Substitutions in a minibinder against a MaoC-like protein

The target was a bacterial MaoC-like domain-containing protein.

Target sequence: MPVIGRSIDEIEVGQTATFVRTFTEDEVRAFADLTWDHNPFHTHPEFAKKARFGRPIVHGMLTAAAFTHFGGDFFPGPAILATRVEVKFFKPVLVGQPITSTAEVIEKDRRRGLIVYVTTCKNPEGEAVAVITCEGYPTAIEIP

Starting binder sequence: SKEARARAFIEQARQAPDDPERQFELLMKAIDIGALSVPQQVQGIRQAGKLSEKQKDALLNRIVQ

Predicted starting complex, target first:
Amino acid sequence: MPVIGRSIDEIEVGQTATFVRTFTEDEVRAFADLTWDHNPFHTHPEFAKKARFGRPIVHGMLTAAAFTHFGGDFFPGPAILATRVEVKFFKPVLVGQPITSTAEVIEKDRRRGLIVYVTTCKNPEGEAVAVITCEGYPTAIEIP
Amino acid sequence: SKEARARAFIEQARQAPDDPERQFELLMKAIDIGALSVPQQVQGIRQAGKLSEKQKDALLNRIVQ
Repeated sequence: MPVIGRSIDEIEVGQTATFVRTFTEDEVRAFADLTWDHNPFHTHPEFAKKARFGRPIVHGMLTAAAFTHFGGDFFPGPAILATRVEVKFFKPVLVGQPITSTAEVIEKDRRRGLIVYVTTCKNPEGEAVAVITCEGYPTAIEIP
Repeated sequence: SKEARARAFIEQARQAPDDPERQFELLMKAIDIGALSVPQQVQGIRQAGKLSEKQKDALLNRIVQ
């Protein structure tokens, strides 16, 4: 019988997962349209060219969405239902810049059925650009 | 080892739940050793429980430097 999701019993403190992602101009534009956030730092090439960084930057929330891949699709997911998220941004991310994101499970509360995992997003220089702390429910459901 | 010393400072901070200034100092010492991952150090901040938002922000900024 196939199971969708990962039970809390399959998740241990200290476990990690990593992926690398690069956001393209098209993806940034799609996110801008979806979120109604057309801030010219993200979406206006001539403005960005003249601005501090010389190139468009990725929305902070799009970079931070790495935690949703970990909880939704990967590890400690799939099927984590997030109940609390804290995000701290440290550095901008240029469109086209590869970002390495690593999740680590730091807490597990069997009585409440909750876990906490922290996602650290790093630029190619190894500097943290964002740190995201997520509390959520692991879910595992058998689907015939 | 450096990791063991960092973890000892974090445990000392956890054992001082009514003294957030002492917790802050101990966590800063753990961070300055530089042997723990960002998430491991975030765990230490969370375990302290009573730190002000200003204290947490200062610690997190130091962690990522």

All structures and outcomes described here are computed predictions, and none was tested in the laboratory.

Round 1 made the substitutions P39V and Q43E in the binder's third helix, and the variant ranked far lower than the starting design, which served as the baseline. P39 had rested against target E104 and V118, while Q43 lay against target I106 and hydrogen-bonded to its backbone. The variant could not be placed reliably on the target. A branched valine may have crowded the site, or the glutamate may have been repelled by nearby target acids.

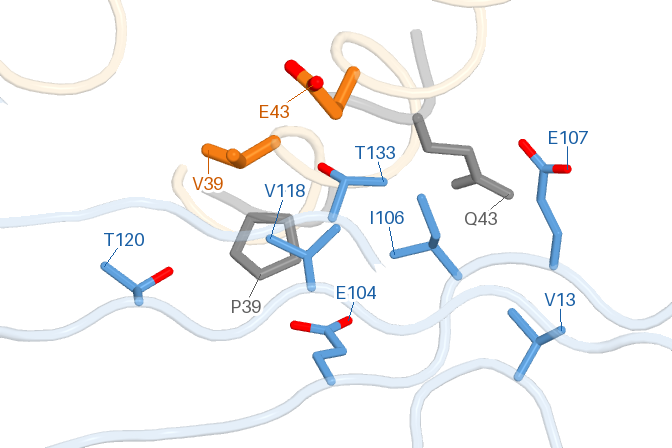
P39V and Q43E are overlaid on the baseline pose near target E104, I106 and V118, with old side chains in gray, new ones in orange and target residues in blue. In every panel, a dashed line is a polar contact in that particular model; a bond that most other predictions lack is treated as absent in the text.

Round 2 paired S37D with V64L and was predicted to bind far worse. In a binder loop, S37 had formed a hydrogen bond to target E104, and in the fourth helix V64 had touched target F90 and A128. No dependable binding mode emerged. Aspartate would set one negative charge beside another, and leucine needs more room than valine, so either could have contributed.

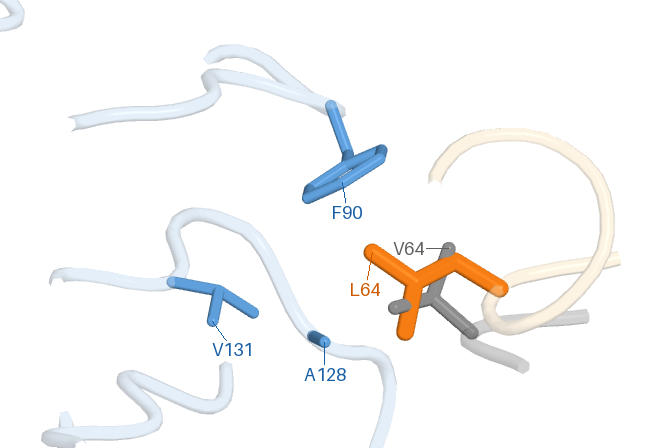
V64L is shown with target F90, A128 and V131.

With Q40R and R46L, round 3 ranked far lower. Both lay in the third helix, where Q40 had only grazed target E104. R46, however, had made salt bridges to target E107 and E135 and leaned on target V116 and T133. Leucine cannot pair with acids, which made R46L the likelier cause, although the modelled complex was too uncertain to show new contacts.

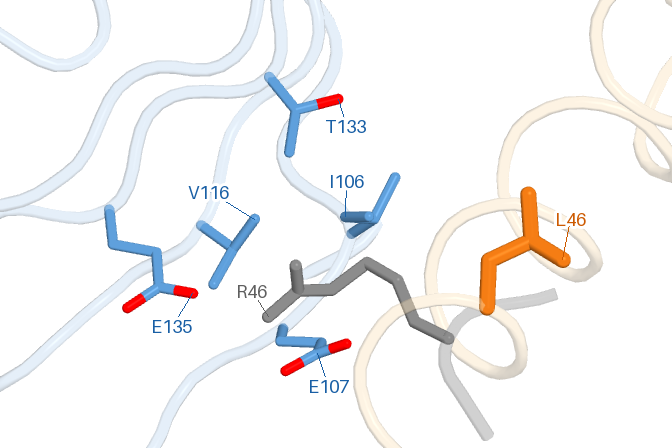
R46L is overlaid on the baseline pose beside target E107, V116, T133 and E135.

Round 4 introduced V42A and L60F, and predicted binding was worse. In the third helix, V42 had sat against target V118, which alanine hardly reached. In the fourth, phenylalanine kept the leucine's contacts with target K88 and F90. Binder R46 also lost touch with target T133. Thinner hydrophobic packing at position 42 was a plausible explanation, but neither substitution was tried alone.

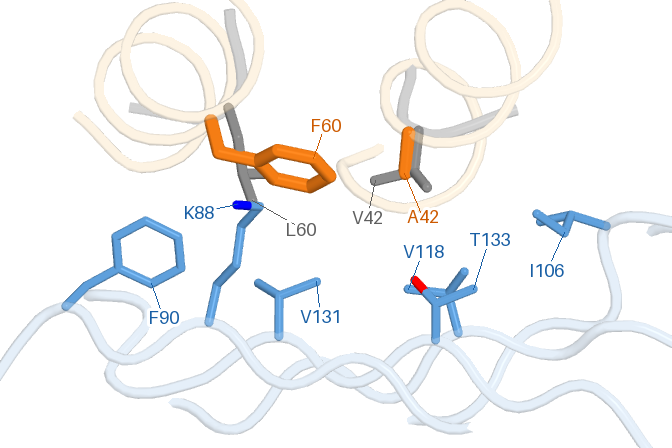
L60F and V42A appear with target K88, F90 and V118.

Round 5 tested P39A alone, and it ranked higher. Alanine touched target E104 and V118 just as proline had, so the contacts did not explain the gain. It may have suited the local helix geometry better while remaining small enough to fit. P39A was carried forward into the baseline.

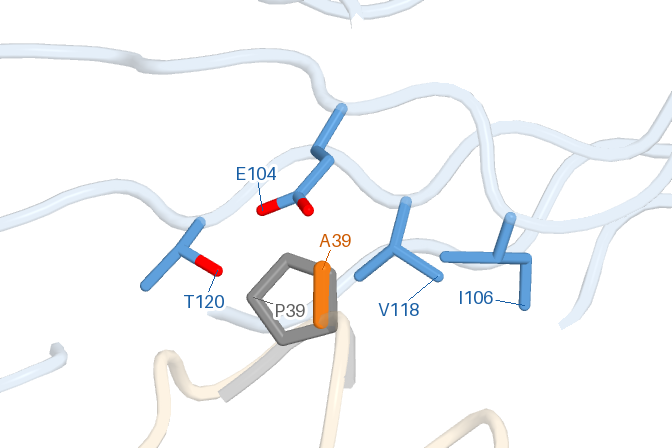
P39A is shown beside target E104 and V118.

D57P, in round 6, was predicted to bind worse than this new baseline. From the fourth helix, D57 had formed a salt bridge with target K88, whereas proline made no lasting contact. The cost probably came from the missing charge pair, perhaps together with proline's tendency to disturb a helix.

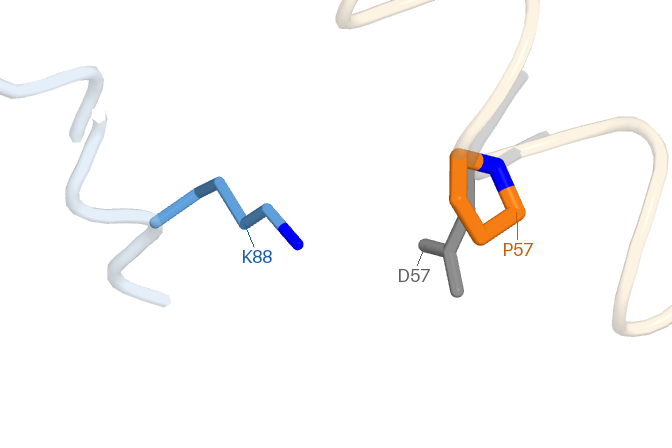
D57P is shown with target K88.

Round 7 combined Q40N and N61F and ranked far lower. Q40 had brushed target E104, and N61, in the fourth helix, had only just reached target F90. The variant had no reliable placement, and such light contacts did not explain so large a drop. A residue at the edge of an interface is not necessarily free to change.

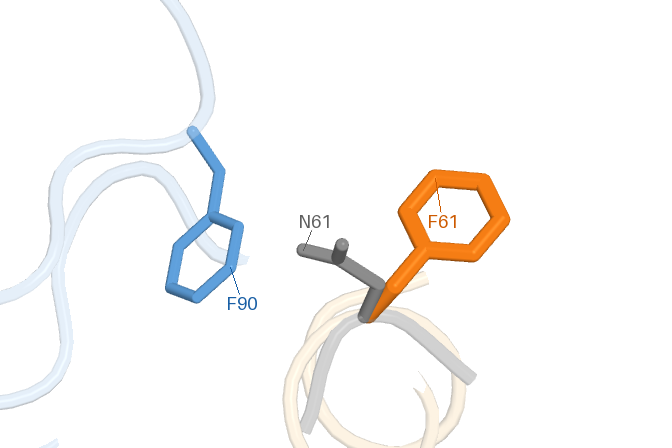
N61F is overlaid on the baseline pose next to target F90.

In round 8, V38L and L60I gave a design predicted to bind far worse. V38, in the third helix, had nestled against target T120 and V131, and L60 against target K88 and F90. No convincing complex was found. Both substitutions preserved hydrophobicity, so shape was the likely problem: leucine reaches farther than valine, and isoleucine branches closer to the backbone than leucine.

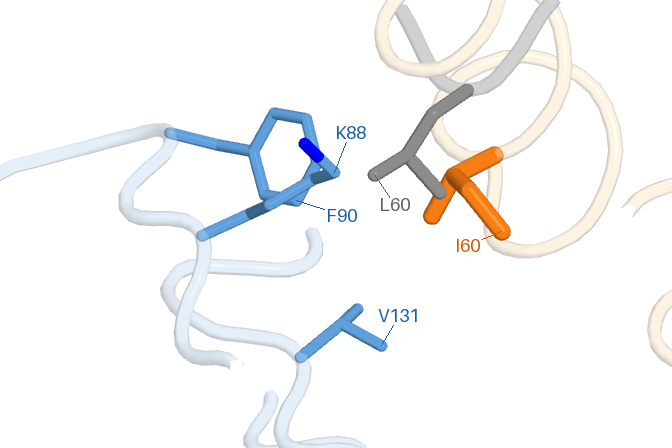
L60I appears with target K88, F90 and V131.

The round 9 variant, carrying V42I and R46K, ranked lower. Isoleucine kept the contact with target V118. Lysine lay against target I106, giving up the arginine's salt bridges to target E107 and E135 and its contact with target V116. This suggested that positive charge alone was not enough, and that arginine's broad guanidinium group was better at engaging both acids, though V42I may have shared the blame.

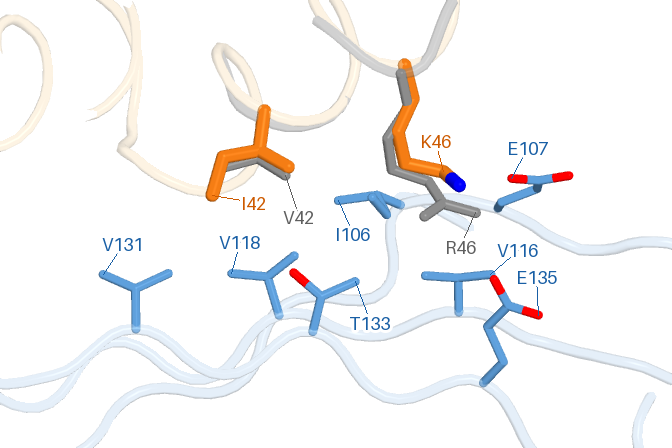
R46K and V42I are shown with target I106, E107, V118 and E135.

Round 10 brought Q43R and I63V, and the ranking was essentially unchanged. Like glutamine, arginine rested on target I106 and hydrogen-bonded to its backbone, as a long side chain with a donor at its tip can. Position 63, in the fourth helix, had no persistent target contact before or after. The baseline was retained, with P39A as its only substitution.

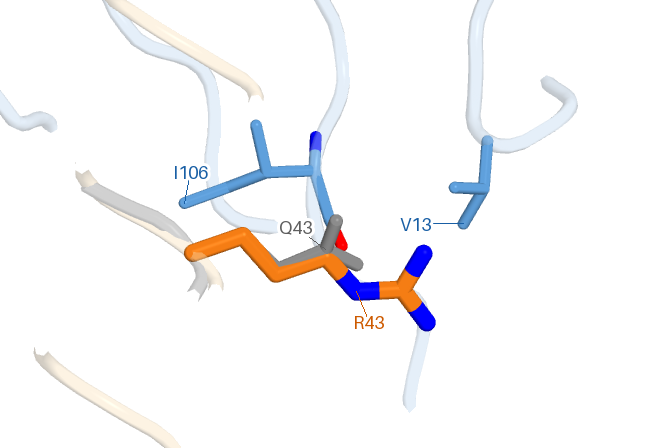
Q43R is shown near target V13 and I106.

Round 11 tried S37D by itself, and predicted binding was far worse. The serine's hydrogen bond to target E104 gave way to a complex with no trustworthy arrangement. A hydroxyl can donate a hydrogen bond to glutamate, whereas a charged aspartate cannot and would probably be repelled. S37D could therefore have been enough to account for round 2, leaving the effect of V64L unknown.

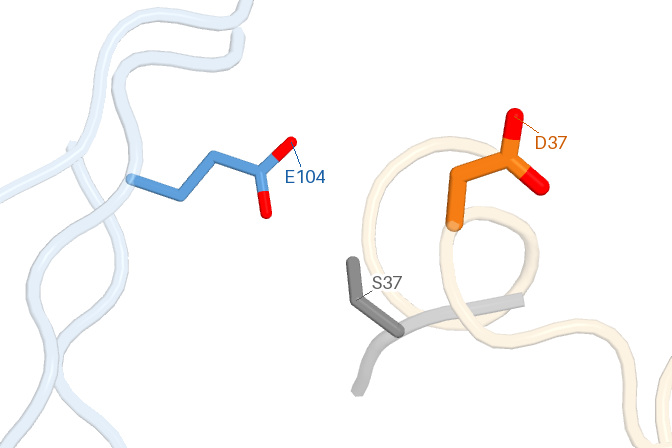
S37D is overlaid on the baseline pose beside target E104.

R46L and V64Y together ranked far lower in round 12. The new contacts could not be read with confidence, but leucine again removed the charge that had paired with target E107 and E135. Tyrosine also put a large ring where valine had fitted against target F90 and A128. Every variant that replaced R46 had fallen behind, although each carried a second substitution.

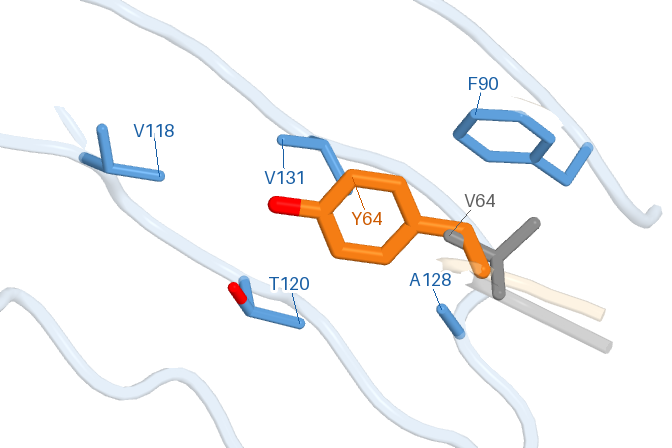
V64Y is overlaid on the baseline pose among target F90, A128 and V131.

Round 13 made the single substitution A39D, which was predicted to bind far worse. Alanine had lain against target E104 and V118, and the variant found no well-defined position. Aspartate would face a like charge on one side and a hydrophobic surface on the other, a likely mismatch with both.

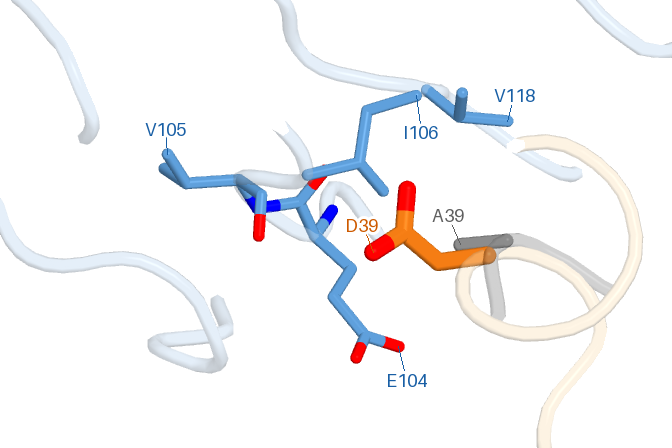
A39D is overlaid on the baseline pose near target E104 and V118.

In round 14, V38Y ranked far lower. Valine had fitted against target T120 and V131, but with tyrosine the binding mode became uncertain. The site appeared to suit a compact side chain, a reading also consistent with the V38L variant of round 8.

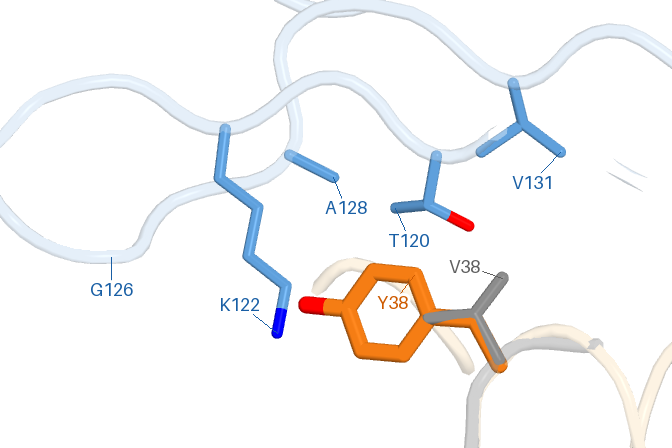
V38Y appears with target T120, K122 and V131.

N61L followed in round 15 and was predicted to bind far worse. Asparagine had made only glancing contact with target F90, and the leucine variant yielded no reliable complex, so the contacts offered no explanation. Together with round 7, the result suggested that larger hydrophobic residues were poorly tolerated at binder position 61.

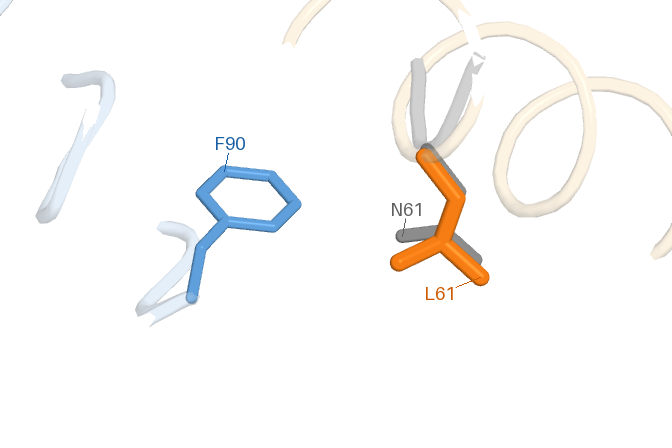
N61L is shown next to target F90.

Round 16 combined Q43R, K54A and L60Y, and the design ranked higher. Tyrosine kept the leucine's contacts with target K88 and F90 and added a hydrogen bond to target E86. R43 preserved the interactions with target I106, while position 54, in the fourth helix, made no sustained target contact as either residue. A ring that packs while its hydroxyl reaches an acid was an attractive explanation, especially as Q43R had been part of a neutral pair, but no variant isolated it. All three substitutions joined P39A in the baseline.

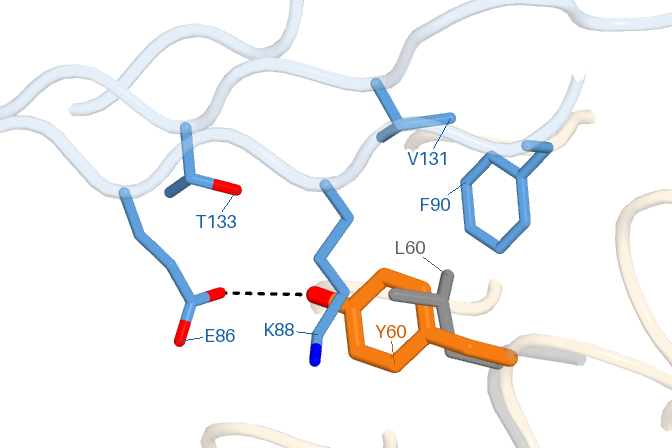
L60Y is shown with target E86, K88 and F90.

Adding Q41V and I63V in round 17 gave a design predicted to bind better. Neither position 41, in the third helix, nor position 63 held a stable target contact before or after, and binder R46 lost a contact with target T133. The interface contacts thus did not explain the gain, which may have come from how the binder's own helices fitted together. Both substitutions were carried forward.

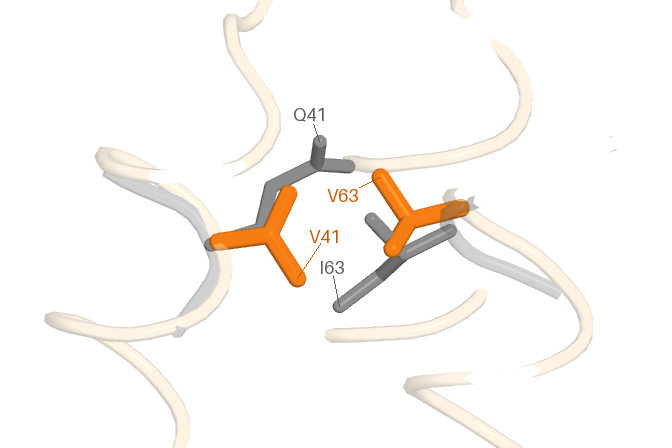
Q41V and I63V are shown with no target residue close enough to be drawn.

Round 18 tested V38P with A39M, and the pair ranked far lower. V38 had met target T120 and V131, and A39 had met target E104 and V118, but the variant could not be positioned with any certainty. Proline may have altered the backbone or the valine's fit, and methionine may have been too long for a site that had accepted proline and alanine.

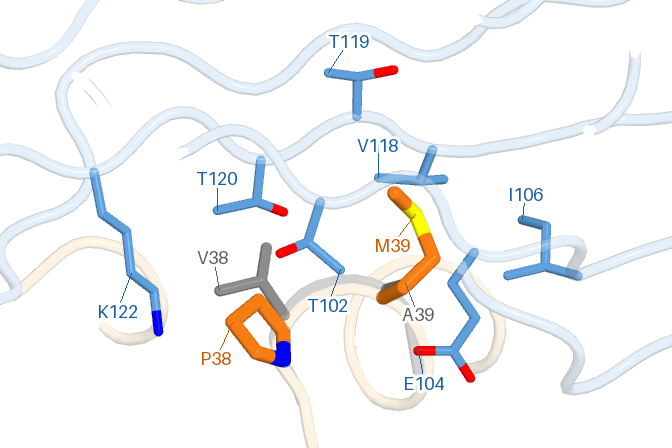
A39M and V38P are overlaid on the baseline pose near target E104, V118 and T120.

The best design overall came from round 17 and carried P39A, Q41V, Q43R, K54A, L60Y and I63V. It was predicted to bind far better than the starting design, and its interface was modelled with confidence.

Final binder sequence: SKEARARAFIEQARQAPDDPERQFELLMKAIDIGALSVAQVVRGIRQAGKLSEAQKDALYNRVVQ

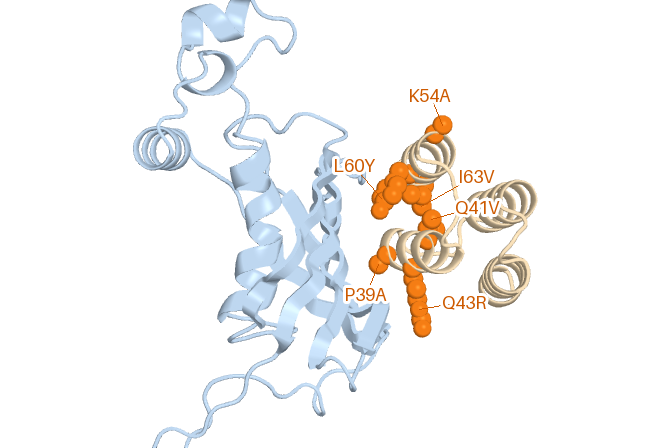
The whole final complex is shown with the target in pale blue, the binder in pale orange and the side chains that differ from the start as orange spheres.

Against this target, the predictions favored compact hydrophobic side chains where the binder's third helix lay across the target's strands: V38 on target T120 and V131, and A39 and V42 on target V118. The fourth helix extended this packing, with V64 on target F90 and A128 and Y60 on target K88 and F90. Position 60 accommodated an aromatic ring, although its hydrogen bond to target E86 was not among the final design's contacts.

Around that patch, the predictions favored complementary polar groups: a hydroxyl at binder position 37 for target E104, glutamine or arginine at 43 for the backbone of target I106, arginine at 46 for target E107 and E135, and aspartate at 57 for target K88. They argued against acids at binder positions 37 and 39, bulk at 38, proline at 57 and large hydrophobic residues at 61. On the weaker evidence of paired substitutions, they also discouraged replacing R46 or V42 and enlarging positions 39 or 64. With these contacts preserved, substitutions that did not touch the target could still improve predicted binding.